Client: The target is a dehydrogenase from Sulfolobaceae: MSSNLDPVQIAKMPFTERNDAIMHAFNLLLNLDDKSKLEAFKGLLTALGTKAKDEEYINWCDSTLRVLSMYPDDVIKAVLSLRMKAVSELPKELQEKDQKMVTQVLNGLDPSIKEKILKEMKS

The starting antibody Fv, numbered sequentially along each chain, is: VH: QVQLQQSGPRLVRPSQTLSLTCAISGDSVTSLGSEWSWIRQSPSRGLEWLGRTYFRYVWFNDYAVSVKSRITVNPDTSRNQFTLQLNSVTPEDTALYYCARARVIFTENIIRYFDYWGQGTLVTVSS VL: QSALTQPASVSGSPGQSITISCTGTSSNIGGNNNVNWYQQHPDKAPKVLLYEVSKRPSGVSSRFSGSKSGNTASLTISGLQAEDQADYHCSSFVGGKEWVFGGGTKLTVL

Computed backbone of the complex, before any changes:
């Protein structure tokens, strides 16, 4: 994040620009080791939870789930598991906000994308 | 500190529904790091896991094959509790019933173990 | 008829080491690291001793250790003490959806 955009600024972008930025961020993220991925998730979620409007947080989650759904099932499962680990290590207030925001996103998500994501949330 | 407090009747007649409640303090029933189970214990079968409910932004359930046709485990987020309903009970369902929290550690291989248990409810199914 | 087989009882004298076995299959023990051990004193709920085969939660004595070889997991209690007299249960989480338990082992401290 030292060069340009933070997750809150990406969350404010129009849909297509936001999705492109998130796709690029995913490619970088997936090349990190697991410890670095975990810290990146915790940092992103903290910034969103403390600095973003609810609508911006929701837009971030919607775009990240859409981008993630384009990956193979095993990648989806690994990313979701690591994200849940990151959330579990956040302060309780931020955990509660994330639960509220993500539940809302899933309820409104395109059914085929939602089904693919929920399949990999089991277990 | 997490505590699980059980309530419900101790005597149930055959063919009726066994209903137990587990109230949670010190944790949330919607915690991503927790999964909520019912486990029973009898001299003839030892510890027997019955089913679970858990929240991953939506609710999931899994039930033991031996009871899956008769069991329901439901969360109640407003009261921060979860319940067991076991339909059509017989004397074979007489047991000491526990609710339990499984702590979940999200690693490459998800780690699970039961770290908090309720006090136990001895339920007798008798005519 | 337990999915995991434990000896019904074991005994030992104070200061000895004892081992309790838990034997299953490749799916529930051999290829599965979600193997746990619980201690249960009379009229008490079980208490976790070990998880992921050999890891101890905070507050569990280093006298309790675990291992796995093939389809058998083992709980070892070193420096046996009178308070170790209890029932011991192994468990595993199988197929991403269900828990199975051993039949339990009664440990008597002589």
């Amino acid at each position: 994040m030292s060069s340009n955009l933070d997750p809150v600024q990406i969350a404010k972008m129009p849909f297509t620009e936001r999705n492109d930025a998130i796709m690029h961020a995913f490619n970088l993220l997936l090349n990190l080791d697991d410890k670095s991925k975990l810290e990146a998730f915790k940092g992103l979620l903290t910034a969103l939870g403390t600095k973003a409007k609810d609508e911006e947080y929701i837009n971030w989650c919607d775009s990240t789930l859409r981008v993630l759904s384009m990956y193979p099932d095993d990648v989806i499962k690994a990313v979701l598991s690591l994200r849940m680990k990151a959330v579990s290590e956040l302060p309780k207030e931020l955990q509660e906000k994330d639960q509220k925001m993500v539940t809302q996103v899933l309820n409104g998500l395109d059914p085929s994308i939602k089904e693919k994501i929920l399949k990999e949330m089991k277990s | 500190q997490v505590q699980l407090q059980q309530s419900g009747p101790r005597l149930v007649r055959p063919s009726q529904t066994l209903s137990l409640t587990c109230a949670i303090s010190g944790d949330s029933v919607t915690s991503l790091g927790s999964e909520w189970s019912w486990i029973r214990q009898s001299p003839s079968r030892g510890l027997e896991w019955l089913g679970r409910t858990y929240f991953r932004y939506v609710w999931f359930n899994d039930y033991a094959v031996s009871v899956k046709s008769r069991i329901t485990v439901n969360p109640d987020t407003s009261r921060n509790q979860f319940t067991l309903q076991l339909n059509s009970v017989t004397p074979e369902d007489t047991a000491l019933y526990y609710c339990a929290r499984a702590r979940v550690i999200f690693t490459e291989n998800i780690i699970r173990y039961f770290d908090y248990w309720g006090q136990g409810t001895l339920v007798t199914v008798s005519s | 008829q337990s999915a995991l087989t434990q000896p019904a009882s074991v005994s030992g004298s104070p200061g000895q080491s004892i081992t309790i076995s838990c034997t299953g299959t490749s799916s529930n023990i051999g290829g599965n690291n979600n193997v746990n051990w619980y201690q249960q004193h009379p009229d008490k709920a079980p208490k976790v001793l070990l998880y992921e085969v050999s890891k101890r939660p905070s507050g569990v004595s280093s006298r309790f250790s675990g291992s796995k070889s093939g389809n058998t997991a083992s709980l070892t209690i070193s420096g046996l003490q009178a308070e170790d007299q209890a029932d011991y249960h192994c468990s595993s989480f199988v197929g991403g959806k269900e828990w199975v338990f051993g039949g339990g082992t009664k440990l008597t401290v002589l």

Consultant: Every structure and binding effect discussed here is predicted, and none is measured.

Client: The first variant is heavy-chain Arg52→Tyr + Phe106→Tyr. Arg52 grazes target Ser123, and Phe106 rests against target Met84 and Lys85. Does it lose affinity?

Consultant: No, predicted affinity is preserved. Tyr52 still only grazes the target, while Tyr106 adds target Ser81. Target Ser123 trades a hydrogen bond with heavy-chain Arg112 for one with heavy-chain Glu35. These shifts may cancel out, and the starting design remains the template.

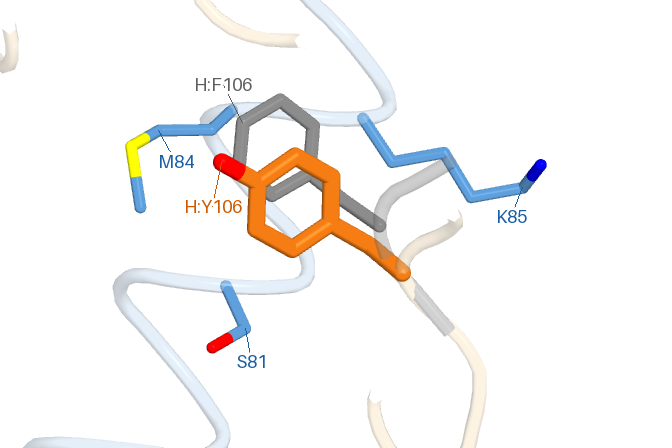
Heavy-chain Phe106→Tyr beside target Ser81, Met84 and Lys85, with the old side chain gray, the new one orange and target residues blue. Throughout, dashed lines are the polar contacts of just the one model drawn; a bond that most other predictions lack is treated as absent in the text.

Client: Is heavy-chain Tyr54→Phe + Phe106→Leu a weaker or stronger partner? Tyr54 hydrogen-bonds to the backbone of target Ser123, and Phe106 covers target Met84 and Lys85.

Consultant: Weaker, the predictions suggest. Phe54 lies against target Lys122 but lacks the hydroxyl for the old bond, and the leucine only brushes target Ser81 and Lys85. Either loss could be responsible. The template stays.

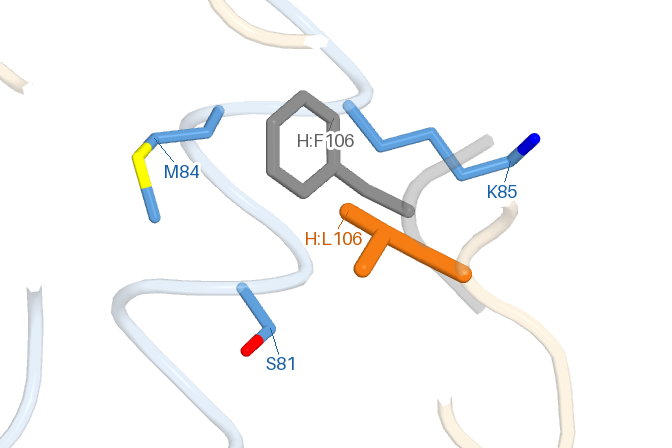
Heavy-chain Phe106→Leu beside target Ser81, Met84 and Lys85.

Client: Which direction does affinity move with heavy-chain Leu32→Ile + Phe106→Tyr + Thr107→Asp? Leu32 touches target Met84 and Val87, Phe106 touches target Met84 and Lys85, and Thr107 has no lasting contact.

Consultant: Upward, as computed, so this becomes the template. Ile32 in CDR-H1 and Tyr106 in CDR-H3 both add target Ser88, and the Tyr106 backbone hydrogen-bonds to target Lys85, which Asp107 just reaches. Heavy-chain Thr30 loses a bond to target Gln99. Fuller coverage of the helix carrying target Ser88 may explain the gain, but no single change can be credited.

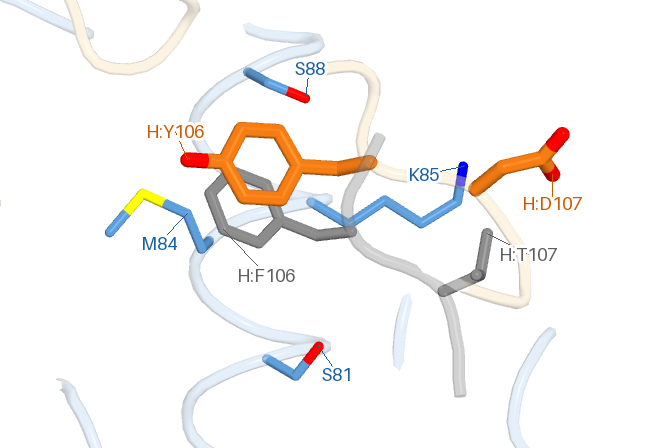
Heavy-chain Phe106→Tyr + Thr107→Asp beside target Ser81, Met84, Lys85 and Ser88.

Client: With heavy-chain Tyr106→Phe alone, where the tyrosine meets target Met84, Lys85 and Ser88, is binding tightened or loosened?

Consultant: Greatly loosened, by the look of the model. Phenylalanine keeps the other contacts, but both it and heavy-chain Ile32 lose target Ser88. The residues differ only by a hydroxyl, which probably helps seat both loops against that polar spot in this template. Tyr106 stays.

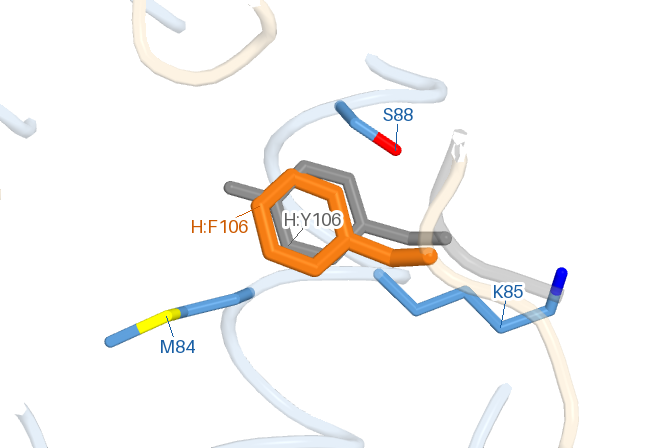
Heavy-chain Tyr106→Phe beside target Met84, Lys85 and Ser88.

Client: Would heavy-chain Arg112→Asn bind less well than the template? This CDR-H3 arginine only skims target Ser123.

Consultant: Yes, it is expected to bind less well, so it is set aside. Asn112 has no stable contact, heavy-chain Ile32 loses target Val87 and Ser88, and the heavy-chain Asn61 backbone loses a bond to target Lys122. The effect may be indirect, through loop positioning.

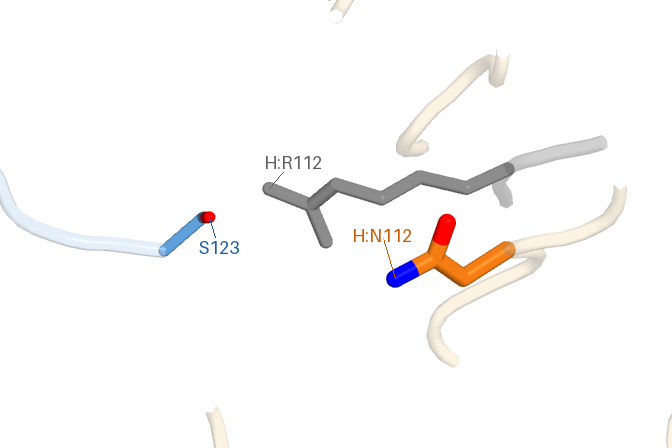
Heavy-chain Arg112→Asn beside target Ser123.

Client: In CDR-H2, heavy-chain Arg56 leans on target Met84. Does the Arg56→Leu variant lose affinity?

Consultant: No, it gains predicted affinity and becomes the template. Leu56 touches both target Met84 and Met121, and a nonpolar side chain plausibly suits two methionines better than a charged one. Heavy-chain Asp107 also forms a salt bridge with target Lys85, though heavy-chain Ile32 and Phe60 give up some packing.

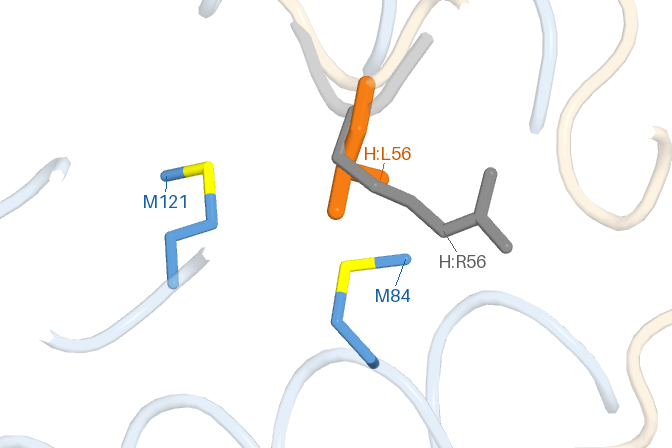
Heavy-chain Arg56→Leu beside target Met84 and Met121.

Client: Take heavy-chain Leu56→Lys + Tyr106→Phe + Arg112→Tyr. Leu56 meets those methionines, Tyr106 meets target Met84 and Lys85, and Arg112 skims target Ser123. Is this a weaker or stronger partner?

Consultant: Much weaker, it appears from the predictions. Lys56 and Tyr112 both hydrogen-bond to target Ser123, and Phe106 keeps the ring's packing. Lys56, however, replaces packing against target Met121 with a bond to its backbone. The added charge or the missing hydroxyl at 106 may outweigh the new bonds. None of this is kept.

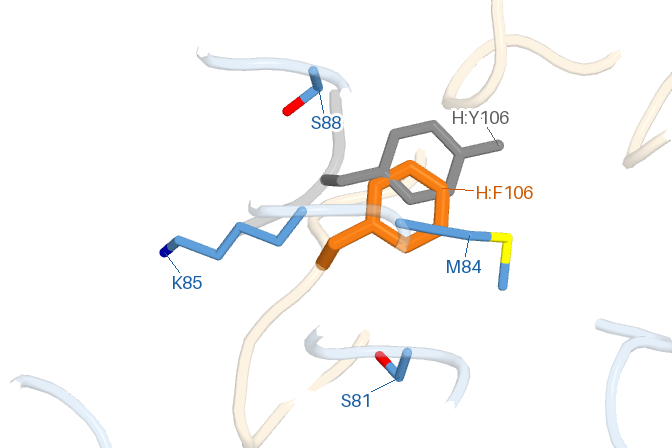
Heavy-chain Tyr106→Phe beside target Ser81, Met84, Lys85 and Ser88.

Client: Which way does affinity move with heavy-chain Phe60→Trp + heavy-chain Tyr106→Gln + light-chain Gly96→Leu? Phe60 rests on target Lys122, Tyr106 on target Met84 and Lys85, and Gly96 just reaches target Ser123.

Consultant: Sharply downward in the predictions, so the template holds. No reliable bound arrangement emerges, so contacts cannot explain it. Losing the ring at 106 or crowding by either larger residue could contribute.

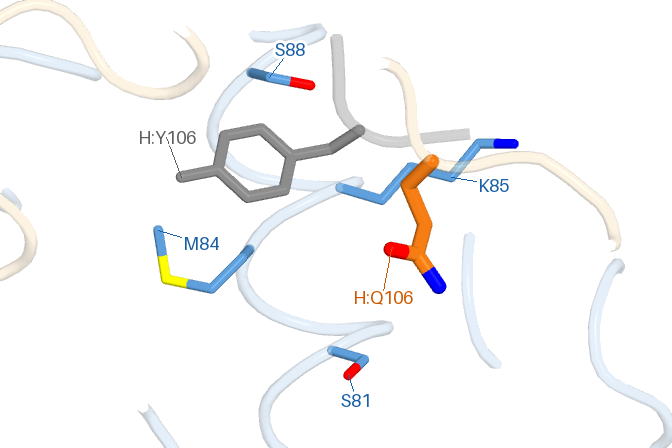
Heavy-chain Tyr106→Gln beside target Ser81, Met84, Lys85 and Ser88.

Client: Next is heavy-chain Leu56→Val + Tyr57→Gln. Leu56 touches target Met84 and Met121. Tyr57 hydrogen-bonds to target Arg83 and Asp98, bonds through its backbone to target Thr103, and nestles among target Met84, Gln99, Val102, Leu106 and Met121. Is binding tightened or loosened?

Consultant: Greatly loosened, as modelled, and the template is unchanged. The variant cannot be placed on the target with confidence. Glutamine probably cannot fill the ring's space, though the shorter valine may share the blame.

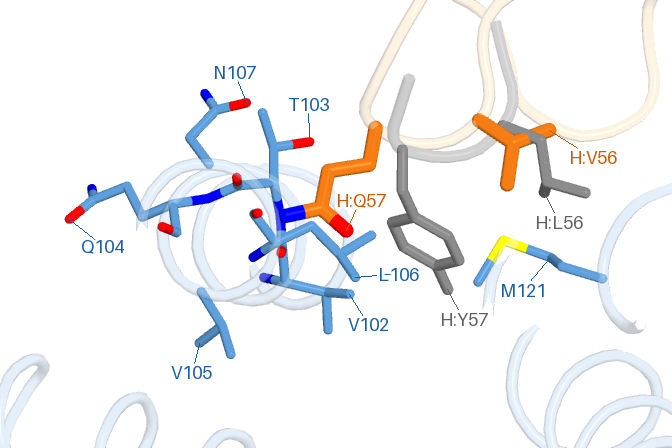
Heavy-chain Leu56→Val + Tyr57→Gln laid onto the template's pose, near target Val102, Thr103, Leu106 and Met121.

Client: Would heavy-chain Tyr106→Phe + heavy-chain Asp107→Thr + light-chain Glu98→Gln bind less well? Tyr106 touches target Met84 and Lys85, Asp107 pairs with that lysine, and Glu98 has no regular contact.

Consultant: Yes, less well by prediction, so it is dropped. Phe106 keeps the packing and Gln98 stays clear of the target, but Thr107 only brushes target Ser81. The lost salt bridge and hydroxyl are both plausible causes.

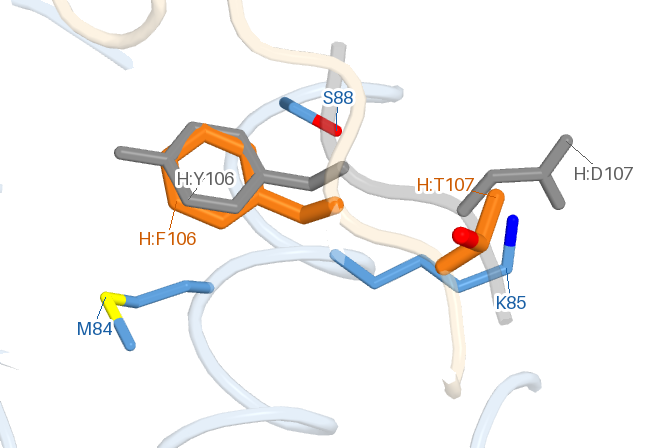
Heavy-chain Tyr106→Phe + Asp107→Thr beside target Met84, Lys85 and Ser88.

Client: Does heavy-chain Val58→Ile + Asp107→Thr lose affinity? Val58 sits against target Leu118, and Asp107 bridges to target Lys85.

Consultant: Yes, much predicted affinity is lost, and the template stands. Ile58 still meets target Leu118, while neutral Thr107 hardly reaches the lysine. The missing charge pair is again a suspect, but isoleucine's extra bulk may also fit poorly.

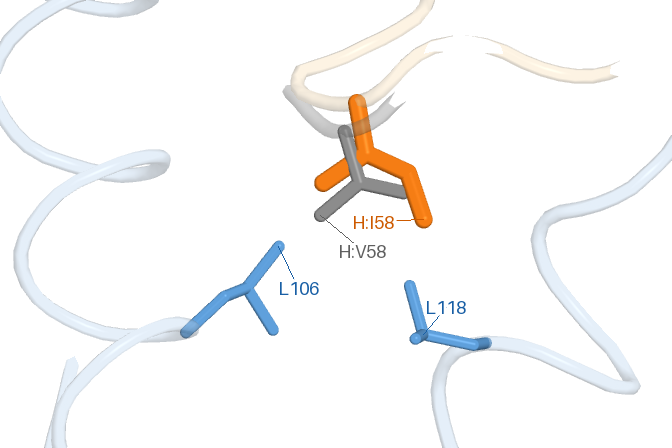
Heavy-chain Val58→Ile beside target Leu106 and Leu118.

Client: Heavy-chain Tyr57→Asn alone replaces the side chain that bonds to target Arg83 and Asp98 amid those nonpolar neighbours. Is it a weaker or stronger partner?

Consultant: Far weaker, according to the model, so Tyr57 stays. The antibody shifts on the target. Asn57 bonds to target Thr103 and the target Gln99 backbone, and still touches target Val102 and Met121, but loses target Arg83, Met84, Asp98 and Leu106. The site seems to need a large ring that delivers a polar tip to the charged residues.

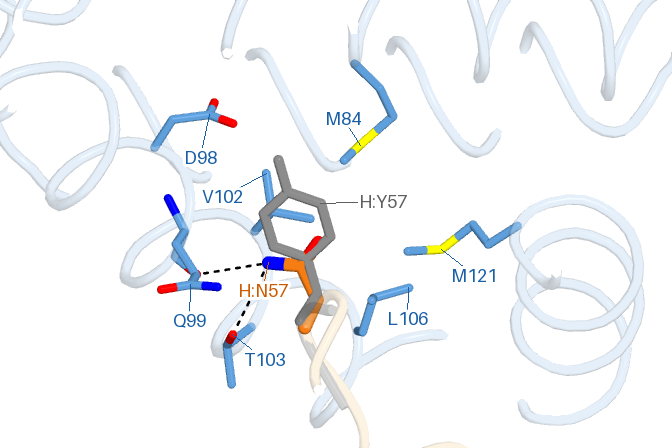
Heavy-chain Tyr57→Asn beside target Met84, Asp98, Gln99, Val102, Thr103, Leu106 and Met121.

Client: Which direction does affinity move with heavy-chain Glu35→Arg + Arg112→Glu? Glu35, in CDR-H1, has no persistent target contact, and Arg112 skims target Ser123.

Consultant: Upward, by computation, making this the template. Neither new residue holds onto the target, but heavy-chain Ile32 regains target Val87 and Ser88 while leaving target Met84. The swapped charges may adjust how the loops sit together, though direct contacts do not explain the gain.

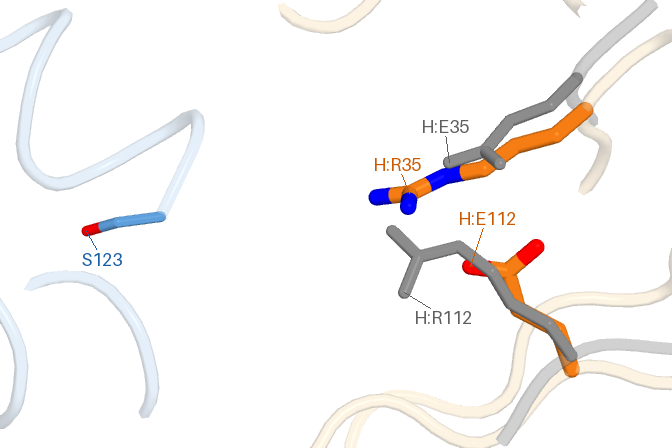
Heavy-chain Glu35→Arg + Arg112→Glu with target Ser123.

Client: With heavy-chain Tyr57→Glu, is binding tightened or loosened? The tyrosine still bonds to target Arg83 and Asp98 and lies against target Val102, Leu106 and both methionines.

Consultant: Greatly loosened in the predictions, so it is not adopted. There is no trustworthy pose to inspect. Glutamate would remove the ring and put a negative charge among nonpolar residues near target Asp98, which is probably costly.

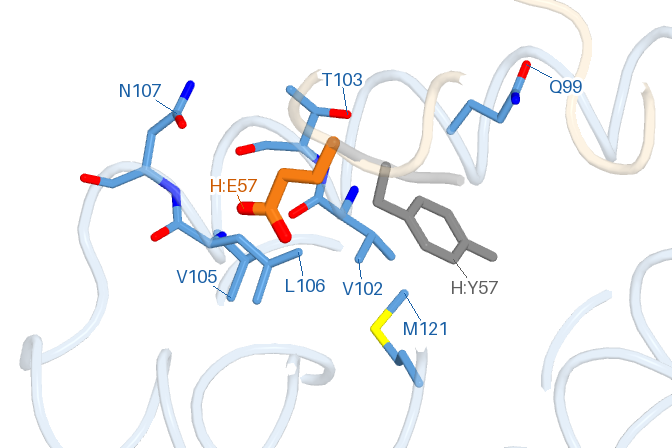
Heavy-chain Tyr57→Glu laid onto the template's pose, near target Gln99, Val102, Thr103, Leu106 and Met121.

Client: Would heavy-chain Ile32→His bind less well than the template? Ile32 touches target Val87, Ser88, Gln95 and Gln99.

Consultant: Yes, far less well, as predicted, so Ile32 stays. Histidine makes only glancing contact with target Val87 and Gln99, and heavy-chain Tyr57 loses target Met84. A flat, polar ring apparently fits here less snugly than a branched aliphatic side chain.

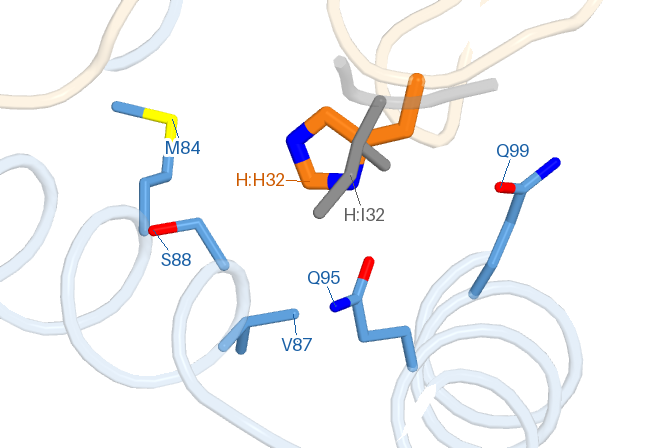
Heavy-chain Ile32→His beside target Met84, Val87, Ser88, Gln95 and Gln99.

Client: Which design comes out best overall?

Consultant: It carries heavy-chain Leu32→Ile + Glu35→Arg + Arg56→Leu + Phe106→Tyr + Thr107→Asp + Arg112→Glu, with the light chain unchanged. It is predicted to bind far better than the start, through a confidently modelled interface. Its sequence is: VH: QVQLQQSGPRLVRPSQTLSLTCAISGDSVTSIGSRWSWIRQSPSRGLEWLGRTYFLYVWFNDYAVSVKSRITVNPDTSRNQFTLQLNSVTPEDTALYYCARARVIYDENIIEYFDYWGQGTLVTVSS VL: QSALTQPASVSGSPGQSITISCTGTSSNIGGNNNVNWYQQHPDKAPKVLLYEVSKRPSGVSSRFSGSKSGNTASLTISGLQAEDQADYHCSSFVGGKEWVFGGGTKLTVL

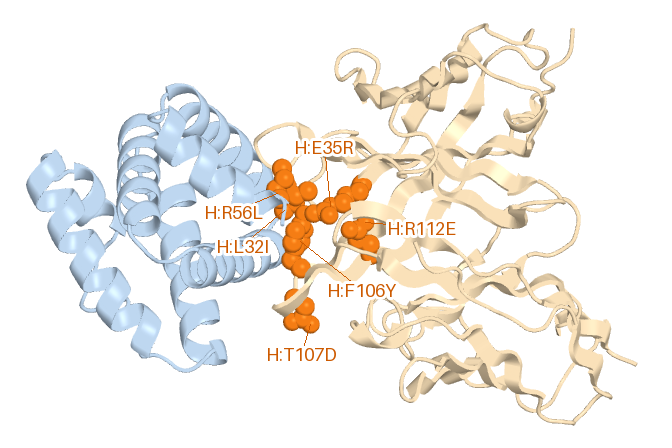
The whole final complex, with the target pale blue, the antibody pale orange and side chains that differ from the start as orange spheres.

Client: What does this target want from a binder?

Consultant: The predictions favor a heavy-chain interface on the target's helices, centred on Tyr57, which combines broad packing with hydrogen bonds to target Arg83 and Asp98. Around it they favor nonpolar heavy-chain residues: Leu56 against target Met84 and Met121, Ile32 against target Val87 and Ser88, and the retained Val58 and Phe60 against target Leu118 and Lys122.

In CDR-H3 they favor Tyr106 across target Met84, Lys85 and Ser88, with acidic Asp107 paired to that lysine, although Asp107 is never changed alone. Heavy-chain Arg35 and Glu112 are supported only as a pair.

They argue against smaller polar or charged residues at heavy-chain position 57, histidine at 32, positive charge at 56, asparagine at 112 and removing the hydroxyl at 106. Extra hydrogen bonds to the target's terminal Ser123 do not appear to make up for losses at the core positions.